A nanobody for an elongation factor-like protein

A phenylalanine sits on one strand of this small target, at a site it shares with histidines, valines and several glutamates. The target is a translation elongation factor-like protein from the Parcubacteria group, possibly a single domain of it, and the binder is a nanobody. Everything said here about structures and binding comes from computational prediction, not from measurement.

The target sequence is: MEKEIGKVVHYFDHVQAAVVALTADLKIGDTVKFVRHDEEVFHQKVESMQIEHKAVTEAKAGEETAIKVEHKVKQGTIVYKIEE

The starting nanobody is: QVQLQESGGGLVQAGDSLRLSCTTSGSIFSSYAMGWFRQAPGEEREFGASIYPDGDTLYADSVKGRFTISRDNAKNTVYLQMNSLKAEDTAVYYCAAKIRNPRMLGYRFKYWGQGTQVTVSS

This is the structural model for those sequences.
């Protein structure tokens, strides 16, 4: 099961972090899939999240959170949460 | 300091449309991400929609396809067009804003309006 939970609005190359604007809640331990043009780019577990330079364990819909990512992502990449 | 003022709320019938407006004061509107949230009695505030300076939009699943967020930078105004309204859309609707700082790793919405009531009767 996959649920759209946000969109990448910025990427910081030097720290390999994607800033995701959320439309649904997200927490440490969730598995997310990054999608462009209806095709998966990659998926990973969420192991690091920050808001306003502070580590957080969850983020709510409407917030932006910076997620450490294994691969560079482009602005506009759609983010899904994989449940199960 | 940013001040937000919502307008356009009211009582409507299920299936009707309604357009909310939110005017911002004094600041560089074009730098803000703007959003609409709603809160029904006894519930937590719920994200509805947001629009970024570049025009990108995001919607919660509950409103996707029925609501459209838009902005008019010349008027410092953000809109929420609400179509096919349902009784469960009854809530106080809040306009919200956040300023993006390119060095900050994420943001919460920081500035909030006082809200406008939308009531949908069946």
């Amino acid at each position: 099961m996959e649920k759209e939970i946000g969109k990448v609005v910025h990427y910081f190359d030097h720290v390999q972090a994607a800033v995701v604007a959320l439309t649904a809640d997200l927490k440490i331990g969730d598995t997310v899939k990054f999608v462009r043009h209806d095709e998966e780019v990659f998926h990973q577990k969420v192991e690091s999240m920050q808001i306003e330079h502070k580590a957080v364990t969850e983020a709510k819909a409407g917030e932006e959170t910076a997620i450490k990512v294994e691969h560079k992502v482009k602005q506009g990449t759609i983010v899904y949460k994989i449940e199960e | 300091q940013v001040q937000l003022q919502e307008s356009g709320g009211g009582l409507v019938q299920a299936g009707d449309s309604l357009r909310l407006s939110c005017t911002t004061s004094g600041s560089i509107f074009s730098s803000y991400a703007m959003g609409w949230f709603r809160q029904a009695p006894g519930e937590e505030r719920e994200f509805g929609a947001s629009i970024y300076p570049d025009g990108d939009t995001l919607y919660a699943d509950s409103v996707k396809g029925r609501f459209t967020i838009s902005r008019d930078n010349a008027k410092n105004t953000v809109y929420l067009q609400m179509n096919s309204l349902k009784a469960e859309d009854t809530a106080v609707y809040y306009c919200a804003a956040k300023i993006r700082n390119p060095r900050m790793l994420g943001y919460r919405f920081k500035y909030w309006g006082q809200g406008t009531q939308v009531t949908v009767s069946s």

Residues are numbered sequentially along each chain, not by an antibody scheme. At the outset, the nanobody's CDR3 loop lies along the target's Glu52, His53 and Glu64 and reaches the phenylalanine, Phe12. CDR2 covers the target's Lys7, Val9 and Ala21. Every substitution is in the nanobody, and each mutant is compared with the parent, meaning the best design so far.

What does Pro102His + Leu105Tyr + Tyr107Asn do in CDR3? It is computed to be favorable, and becomes the parent. Proline only grazed the target's Phe12, whereas histidine rests against both His10 and Phe12. Tyr105 keeps leucine's contacts with the target's Phe12, His53 and Ala66, and Asn107 preserves the backbone hydrogen bond to its Glu64. The nanobody's Met104 also gains backbone bonds to the target's Glu52 and His53. The loop seems better seated, though no single substitution can take the credit.

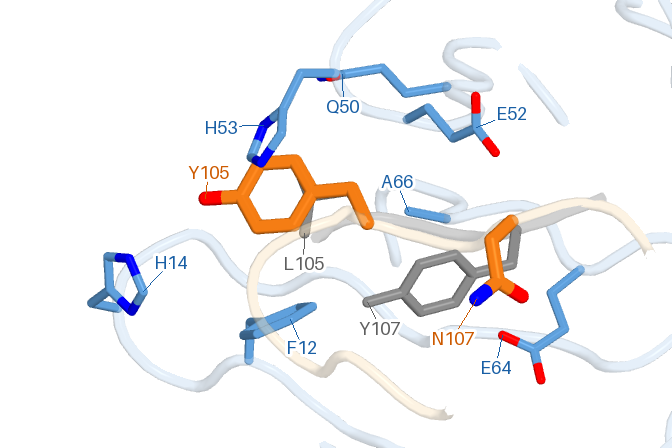
Leu105Tyr and Tyr107Asn near the target's Phe12, His53 and Glu64, with old side chains gray, new ones orange and target residues blue. Dashes in these pictures mark polar contacts in a single prediction; a bond that most other predictions lack is treated as absent in the text.

How does Arg103Gln + Tyr105Trp + Gly106Leu fare in the same loop? It is expected to hurt badly. Position 103 loses its backbone bond to the target's His53, and positions 104 through 106 lose theirs to its Glu52. Tryptophan holds on to the target's Phe12 alone. The added bulk may push the two backbones apart.

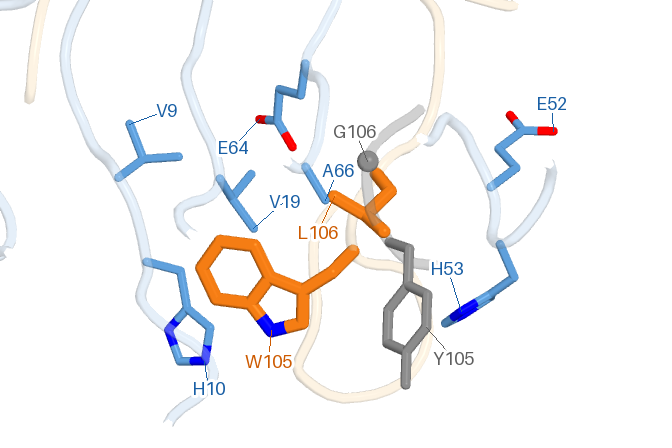
Tyr105Trp and Gly106Leu near the target's Glu52, His53 and Ala66, with the old binder laid onto the new pose.

What about Asp56Ser + His102Arg + Phe109Tyr, spread over CDR2 and CDR3? This mutant is computed to be unfavorable. Serine cannot keep aspartate's salt bridge to the target's Lys7. Arginine only brushes the target's His10 and Phe12, where histidine packed, and Tyr109 makes less contact with its Gly62 than phenylalanine did. All three positions loosen, so any could contribute.

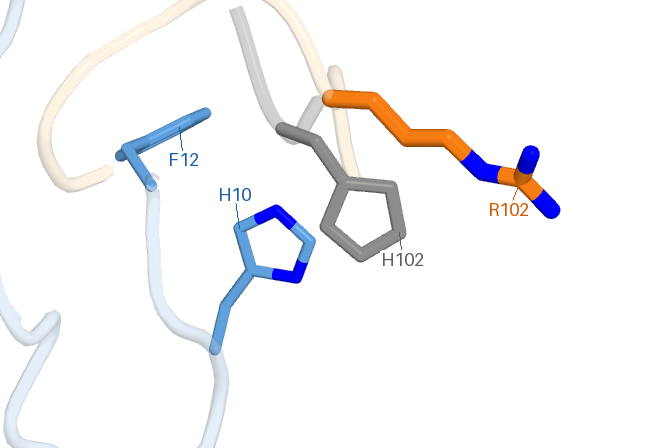
His102Arg beside the target's His10 and Phe12.

What happens with Arg103Lys + Tyr105Gly + Gly106Arg? It is computed to be strongly unfavorable. The prediction settles on no reliable binding arrangement, so there are no new contacts to read. Removing the ring that lay against the target's Phe12 could be responsible, as could adding a long side chain where glycine's backbone bonded to its Glu52.

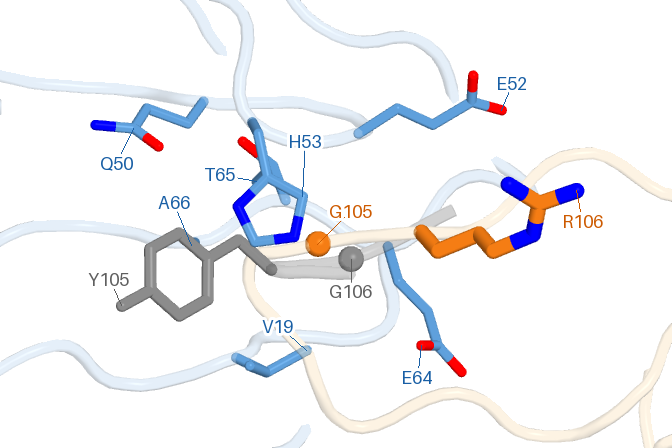
Tyr105Gly and Gly106Arg with the target's Glu52, His53 and Glu64.

And Asp56Thr + Arg103Lys + Tyr105Asp? This combination is expected to hurt. Thr56 touches the target's Lys7 but forms no salt bridge. Lys103 leans on the target's His53 without the earlier backbone bond. Asp105 hydrogen-bonds to that histidine, but gives up tyrosine's packing on the target's Phe12 and Ala66. The new polar bonds apparently do not repay the losses.

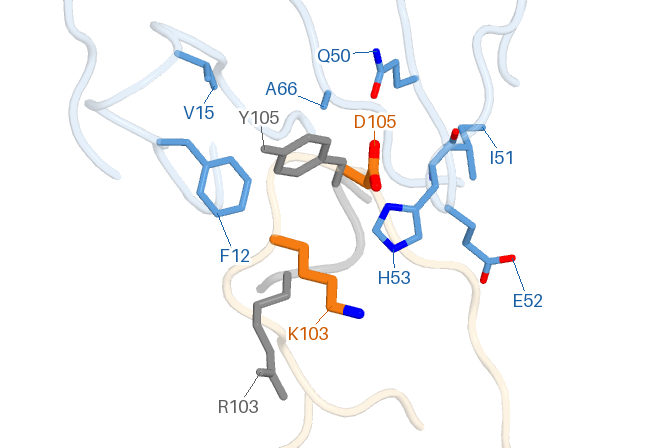
Tyr105Asp and Arg103Lys near the target's Phe12, Glu52 and His53.

Where does Tyr52His + Arg103Lys + Phe109Leu lead? It is expected to hurt a great deal. In CDR2, Tyr52 packed against the target's Val9 and Ala21 and hydrogen-bonded to its Glu64, while the smaller, more polar histidine makes no lasting contact. The nanobody's Lys98 also loses its salt bridge to that glutamate. Positions 103 and 109 keep their contacts, which casts suspicion on position 52.

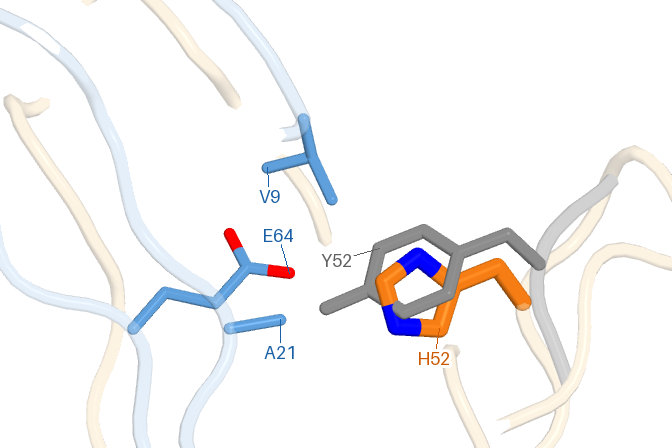
Tyr52His beside the target's Val9, Ala21 and Glu64.

What is the effect of Asp56Glu + Thr57Trp + Met104Arg? The computed effect is unfavorable. Glu56 retains the salt bridge to the target's Lys7, and Trp57 adds a backbone bond to it. In CDR3, however, Arg104 merely packs on the target's His53, without methionine's backbone bonds to Glu52 and His53. That lost pairing is a plausible cause.

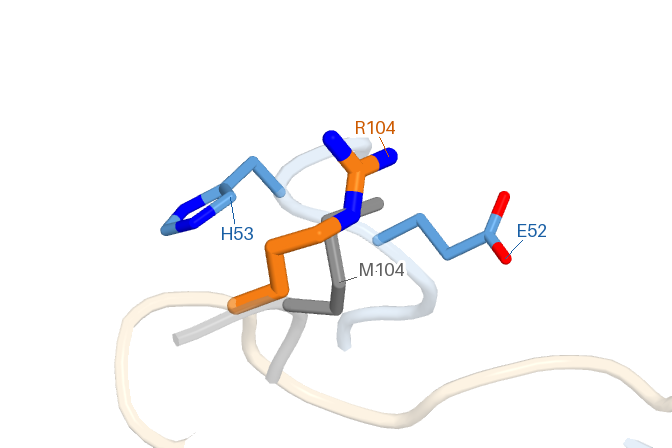
Met104Arg next to the target's Glu52 and His53.

How does Tyr32Leu + Tyr52Phe + Arg103Lys, with a substitution in each CDR, compare? It is expected to help, and is the new parent. Position 32 has no stable target contact before or after, and Lys103 keeps the backbone bond to the target's His53. Phe52 stays on the target's Val9 but gives up Ala21 and Glu64, so tyrosine's hydroxyl looks dispensable. The nanobody's Leu58 now reaches the target's Lys7, yet the contacts do not clearly explain the gain.

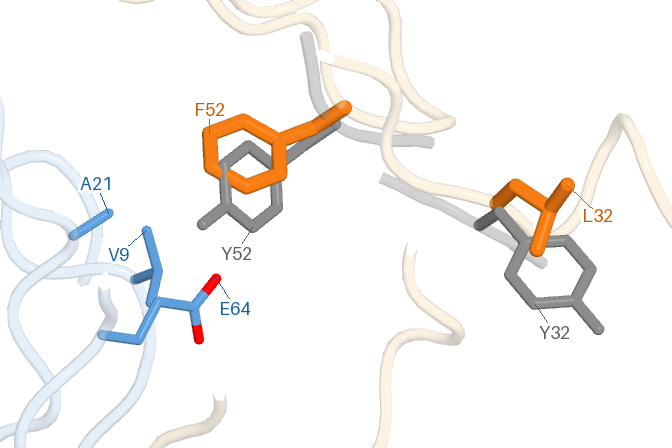
Tyr52Phe and Tyr32Leu, with the target's Val9, Ala21 and Glu64.

Does Ser31Arg + Asn101Asp make a difference? It is computed to be about neutral, and the parent stays. Neither position 31 in CDR1 nor position 101 in CDR3 engages the target steadily in either form, so the new charges have no obvious partners there.

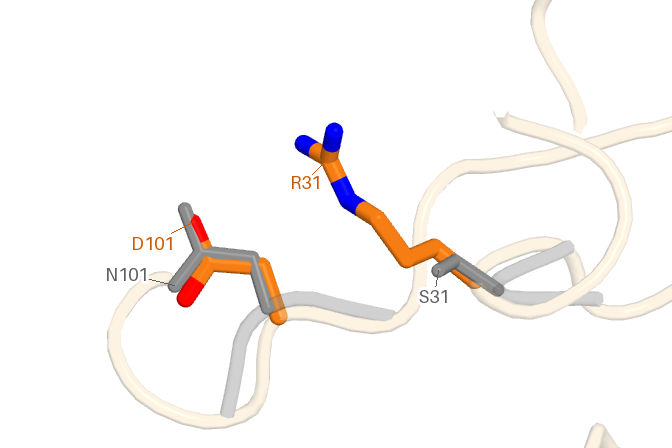
Ser31Arg and Asn101Asp, with no target residue close enough to draw.

What comes of Arg100Asn + Asn101Asp? This pair is computed to be favorable and is carried forward. Position 100 gives up its salt bridge to the target's Glu64, and Asp101 again has no steady partner. The nanobody's Asn107 gains a hydrogen bond to that glutamate, and in this design His102 bonds to it too while packing on the target's Val9 and His10. Perhaps the shorter residue at 100 lets its neighbors settle around the glutamate, although Arg100Asn is never tested alone.

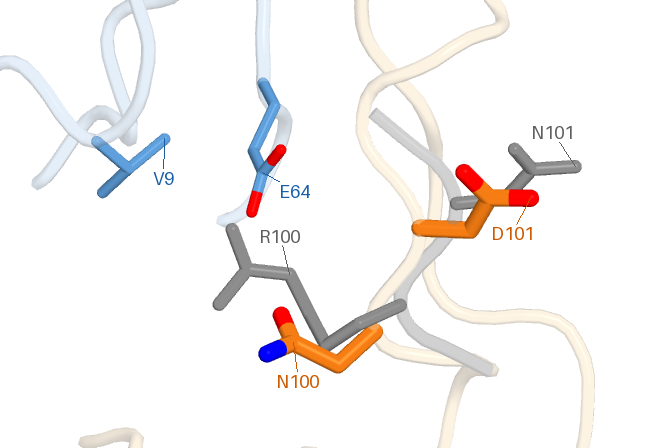
Arg100Asn and Asn101Asp, with the target's Val9 and Glu64.

What do the conservative substitutions Lys98Arg + Tyr105Phe bring? They are expected to change little, and are not kept. Arg98 maintains the salt bridge to the target's Glu64. Phe105 makes tyrosine's contacts and adds the target's Val15 and Ala17, suggesting that the ring matters more than the hydroxyl. Against that, the nanobody's Met104 and Asn107 each drop a hydrogen bond.

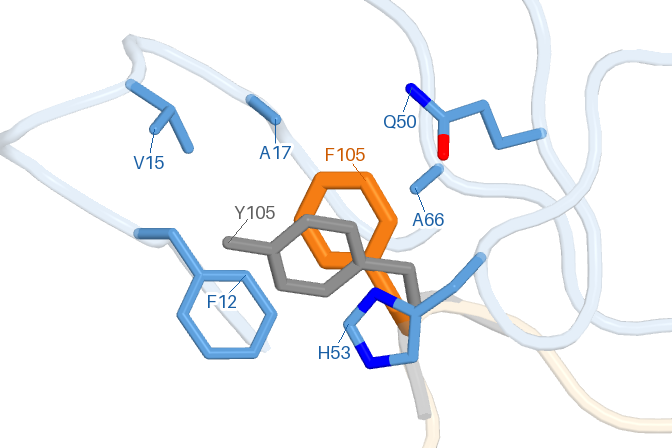
Tyr105Phe among the target's Phe12, Val15, Gln50, His53 and Ala66.

What follows from His102Arg + Tyr105Leu + Asn107Val? The mutant is computed to be highly unfavorable. Leu105 touches the same target residues as tyrosine. Arg102 forms a salt bridge with the target's Glu64 but leaves its Val9, and valine cannot supply Asn107's side-chain bond to that glutamate. The nanobody's Met104 loses its backbone pairing as well. Once more, a salt bridge to the target's Glu64 is no guarantee of a better prediction.

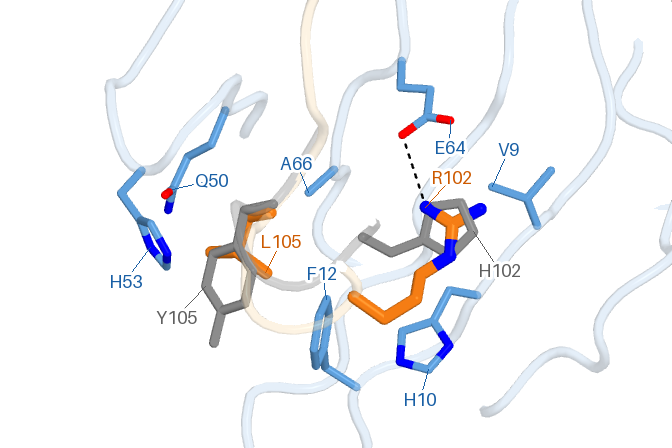
Tyr105Leu and His102Arg near the target's His10, Phe12, His53 and Glu64.

How does Tyr59Leu + Lys98Asp + Asn100Lys turn out? It is expected to hurt severely. Position 59 only skims the target's Thr23 either way. Lys100 picks up a salt bridge to the target's Glu64, but Asp98 loses the one lysine made, and the nanobody's Met104 sheds its backbone bonds. An acid near that glutamate is probably repelled, and a positive charge at 100 does not appear to compensate.

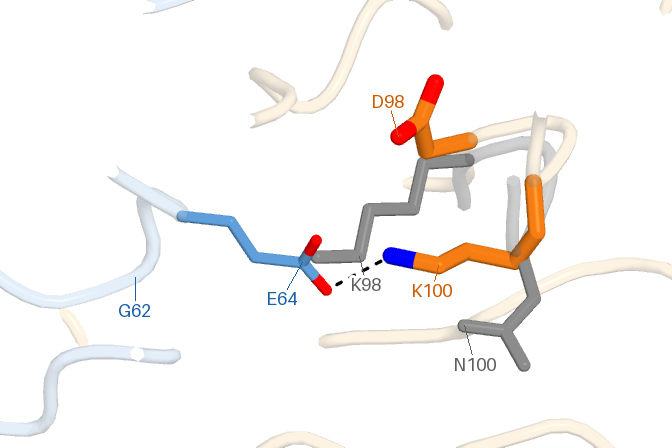
Asn100Lys and Lys98Asp near the target's Gly62 and Glu64.

What does Phe52Leu + Thr57Tyr + Gly106Asp do? The computed result is very unfavorable, with no dependable model of the complex. The mutant removes the ring that rested on the target's Val9 and replaces glycine with an acid close to its Glu52 and Glu64. Crowding or repulsion at 106 is plausible, but cannot be separated from the CDR2 changes.

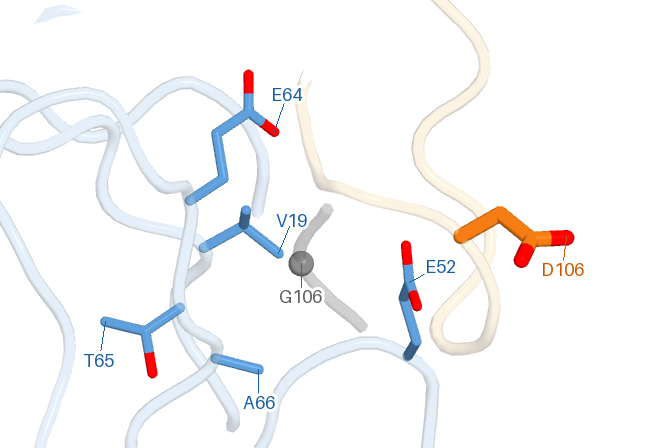
Gly106Asp near the target's Glu52, Glu64 and Ala66, with the mutant laid onto the parent's pose.

And Lys103Thr + Arg108Lys, both in CDR3? The pair is expected to hurt. Thr103 keeps the backbone bond to the target's His53. Arg108 formed salt bridges with the target's Glu52 and Glu63, and lysine makes neither, though it still packs on Ile51. The nanobody's Asn107 also loosens on the target's Glu64. Arginine's broad charged tip seems better suited to spanning these acids.

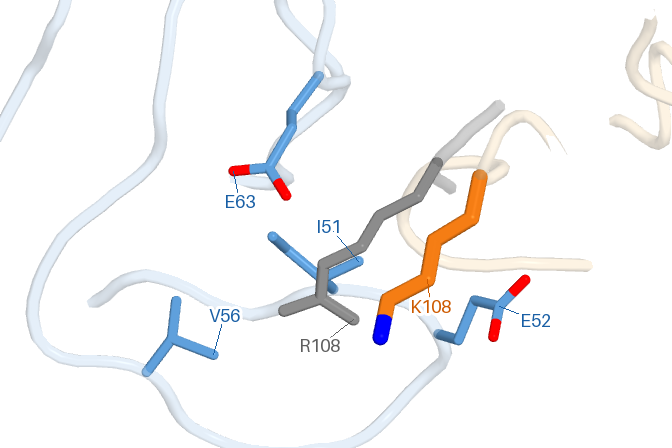
Arg108Lys among the target's Ile51, Glu52 and Glu63.

What is predicted for His102Lys + Gly106Tyr? It is computed to be sharply unfavorable, and no trustworthy placement emerges. Lysine replaces the ring that lay on the target's Val9 and His10, while tyrosine adds bulk where the backbone meets its Glu52. Leucine, arginine, aspartate and tyrosine at 106 all come with large losses. This suggests there is room only for glycine, though each arrives with other substitutions.

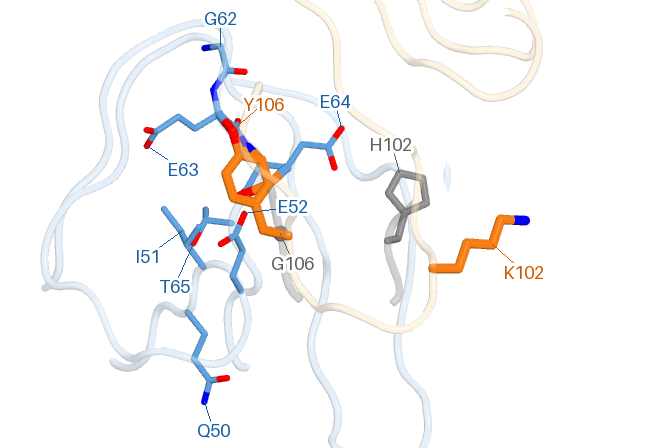
Gly106Tyr and His102Lys, with the target's Ile51, Glu52, Glu63 and Glu64.

How about Phe52Met + Thr57Leu + Tyr105Ser? This set is expected to hurt. Met52 leaves the target's Val9, and position 57 remains at the fringe of its Lys7. Ser105 hydrogen-bonds to the target's Gln50 and His53 but no longer covers Phe12 or Ala66. As with aspartate, a small polar residue seems a poor trade for that nonpolar packing.

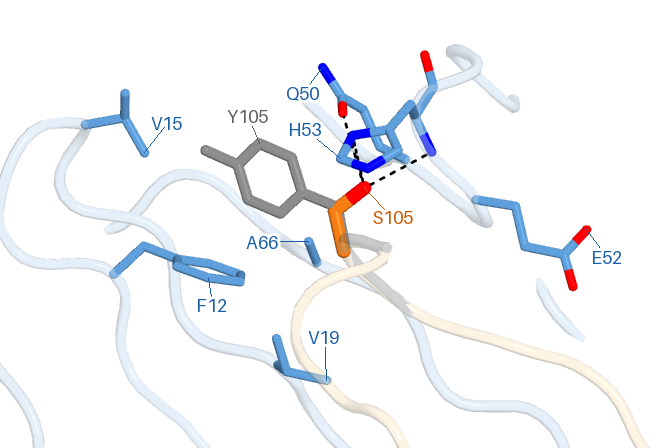
Tyr105Ser near the target's Phe12, Gln50, His53 and Ala66.

What does Leu58Ala + Phe109Trp change? It is computed to be unfavorable by a wide margin. Leu58 in CDR2 spanned the target's Lys7, Ala21 and Thr23, whereas alanine hardly reaches Thr23. Trp109 gains a hydrogen bond to the backbone of the target's Gly62, but the nanobody's Asn107 loses much of its hold on the target's Glu64. Both the emptied patch and a shifted CDR3 may contribute.

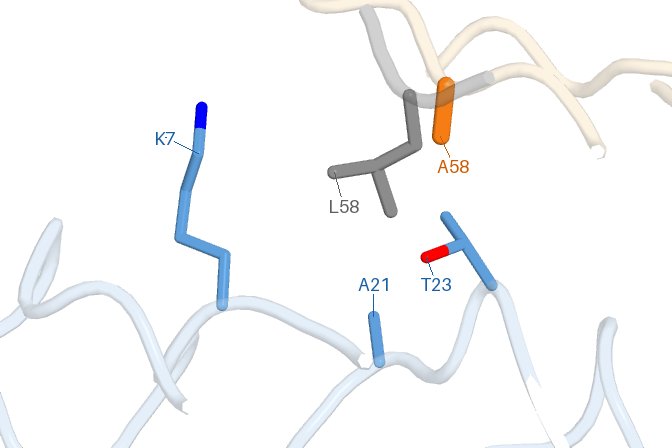
Leu58Ala beside the target's Lys7, Ala21 and Thr23.

The best design overall is the parent formed by Arg100Asn + Asn101Asp, which also carries Tyr32Leu + Tyr52Phe + Pro102His + Arg103Lys + Leu105Tyr + Tyr107Asn. It is computed to be far more favorable than the start, and its interface is predicted with confidence.

Its sequence is: QVQLQESGGGLVQAGDSLRLSCTTSGSIFSSLAMGWFRQAPGEEREFGASIFPDGDTLYADSVKGRFTISRDNAKNTVYLQMNSLKAEDTAVYYCAAKINDHKMYGNRFKYWGQGTQVTVSS

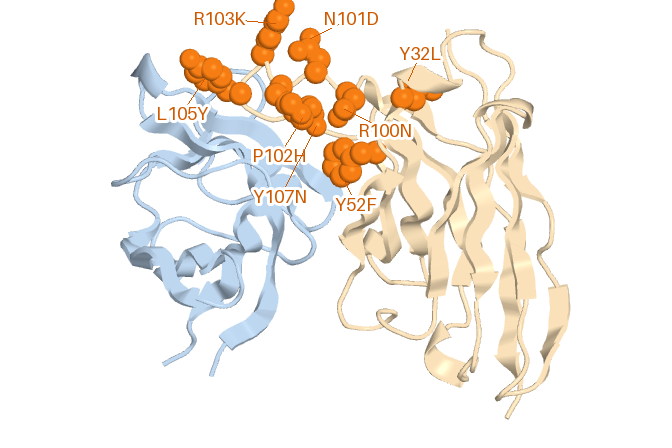
The final complex, with the target pale blue, the nanobody pale orange and side chains that differ from the start as orange spheres.

The predictions favor a CDR3 whose backbone, from 103 through 106, bonds to the target's Glu52 and His53. That goes with methionine at 104, glycine at 106, and tyrosine or phenylalanine at 105 to cover the target's Phe12 and Ala66. Around the target's Glu64, they favor a positive residue at 98, histidine at 102 and asparagine at both 100 and 107. Arg108 serves the target's Glu52 and Glu63.

Outside CDR3, the preferred design has Phe52 on the target's Val9, an acid at 56 facing its Lys7, and Leu58 across its Ala21 and Thr23. The framework adds Phe37 and Phe47 at the target's Gly62, and Lys64 at its Glu4. With the caution that substitutions are always tested in groups, the predictions argue against any side chain at 106, tryptophan or very small or polar residues at 105, long basic residues at 102, an acid at 98, and trimming away the packing at 52 or 58.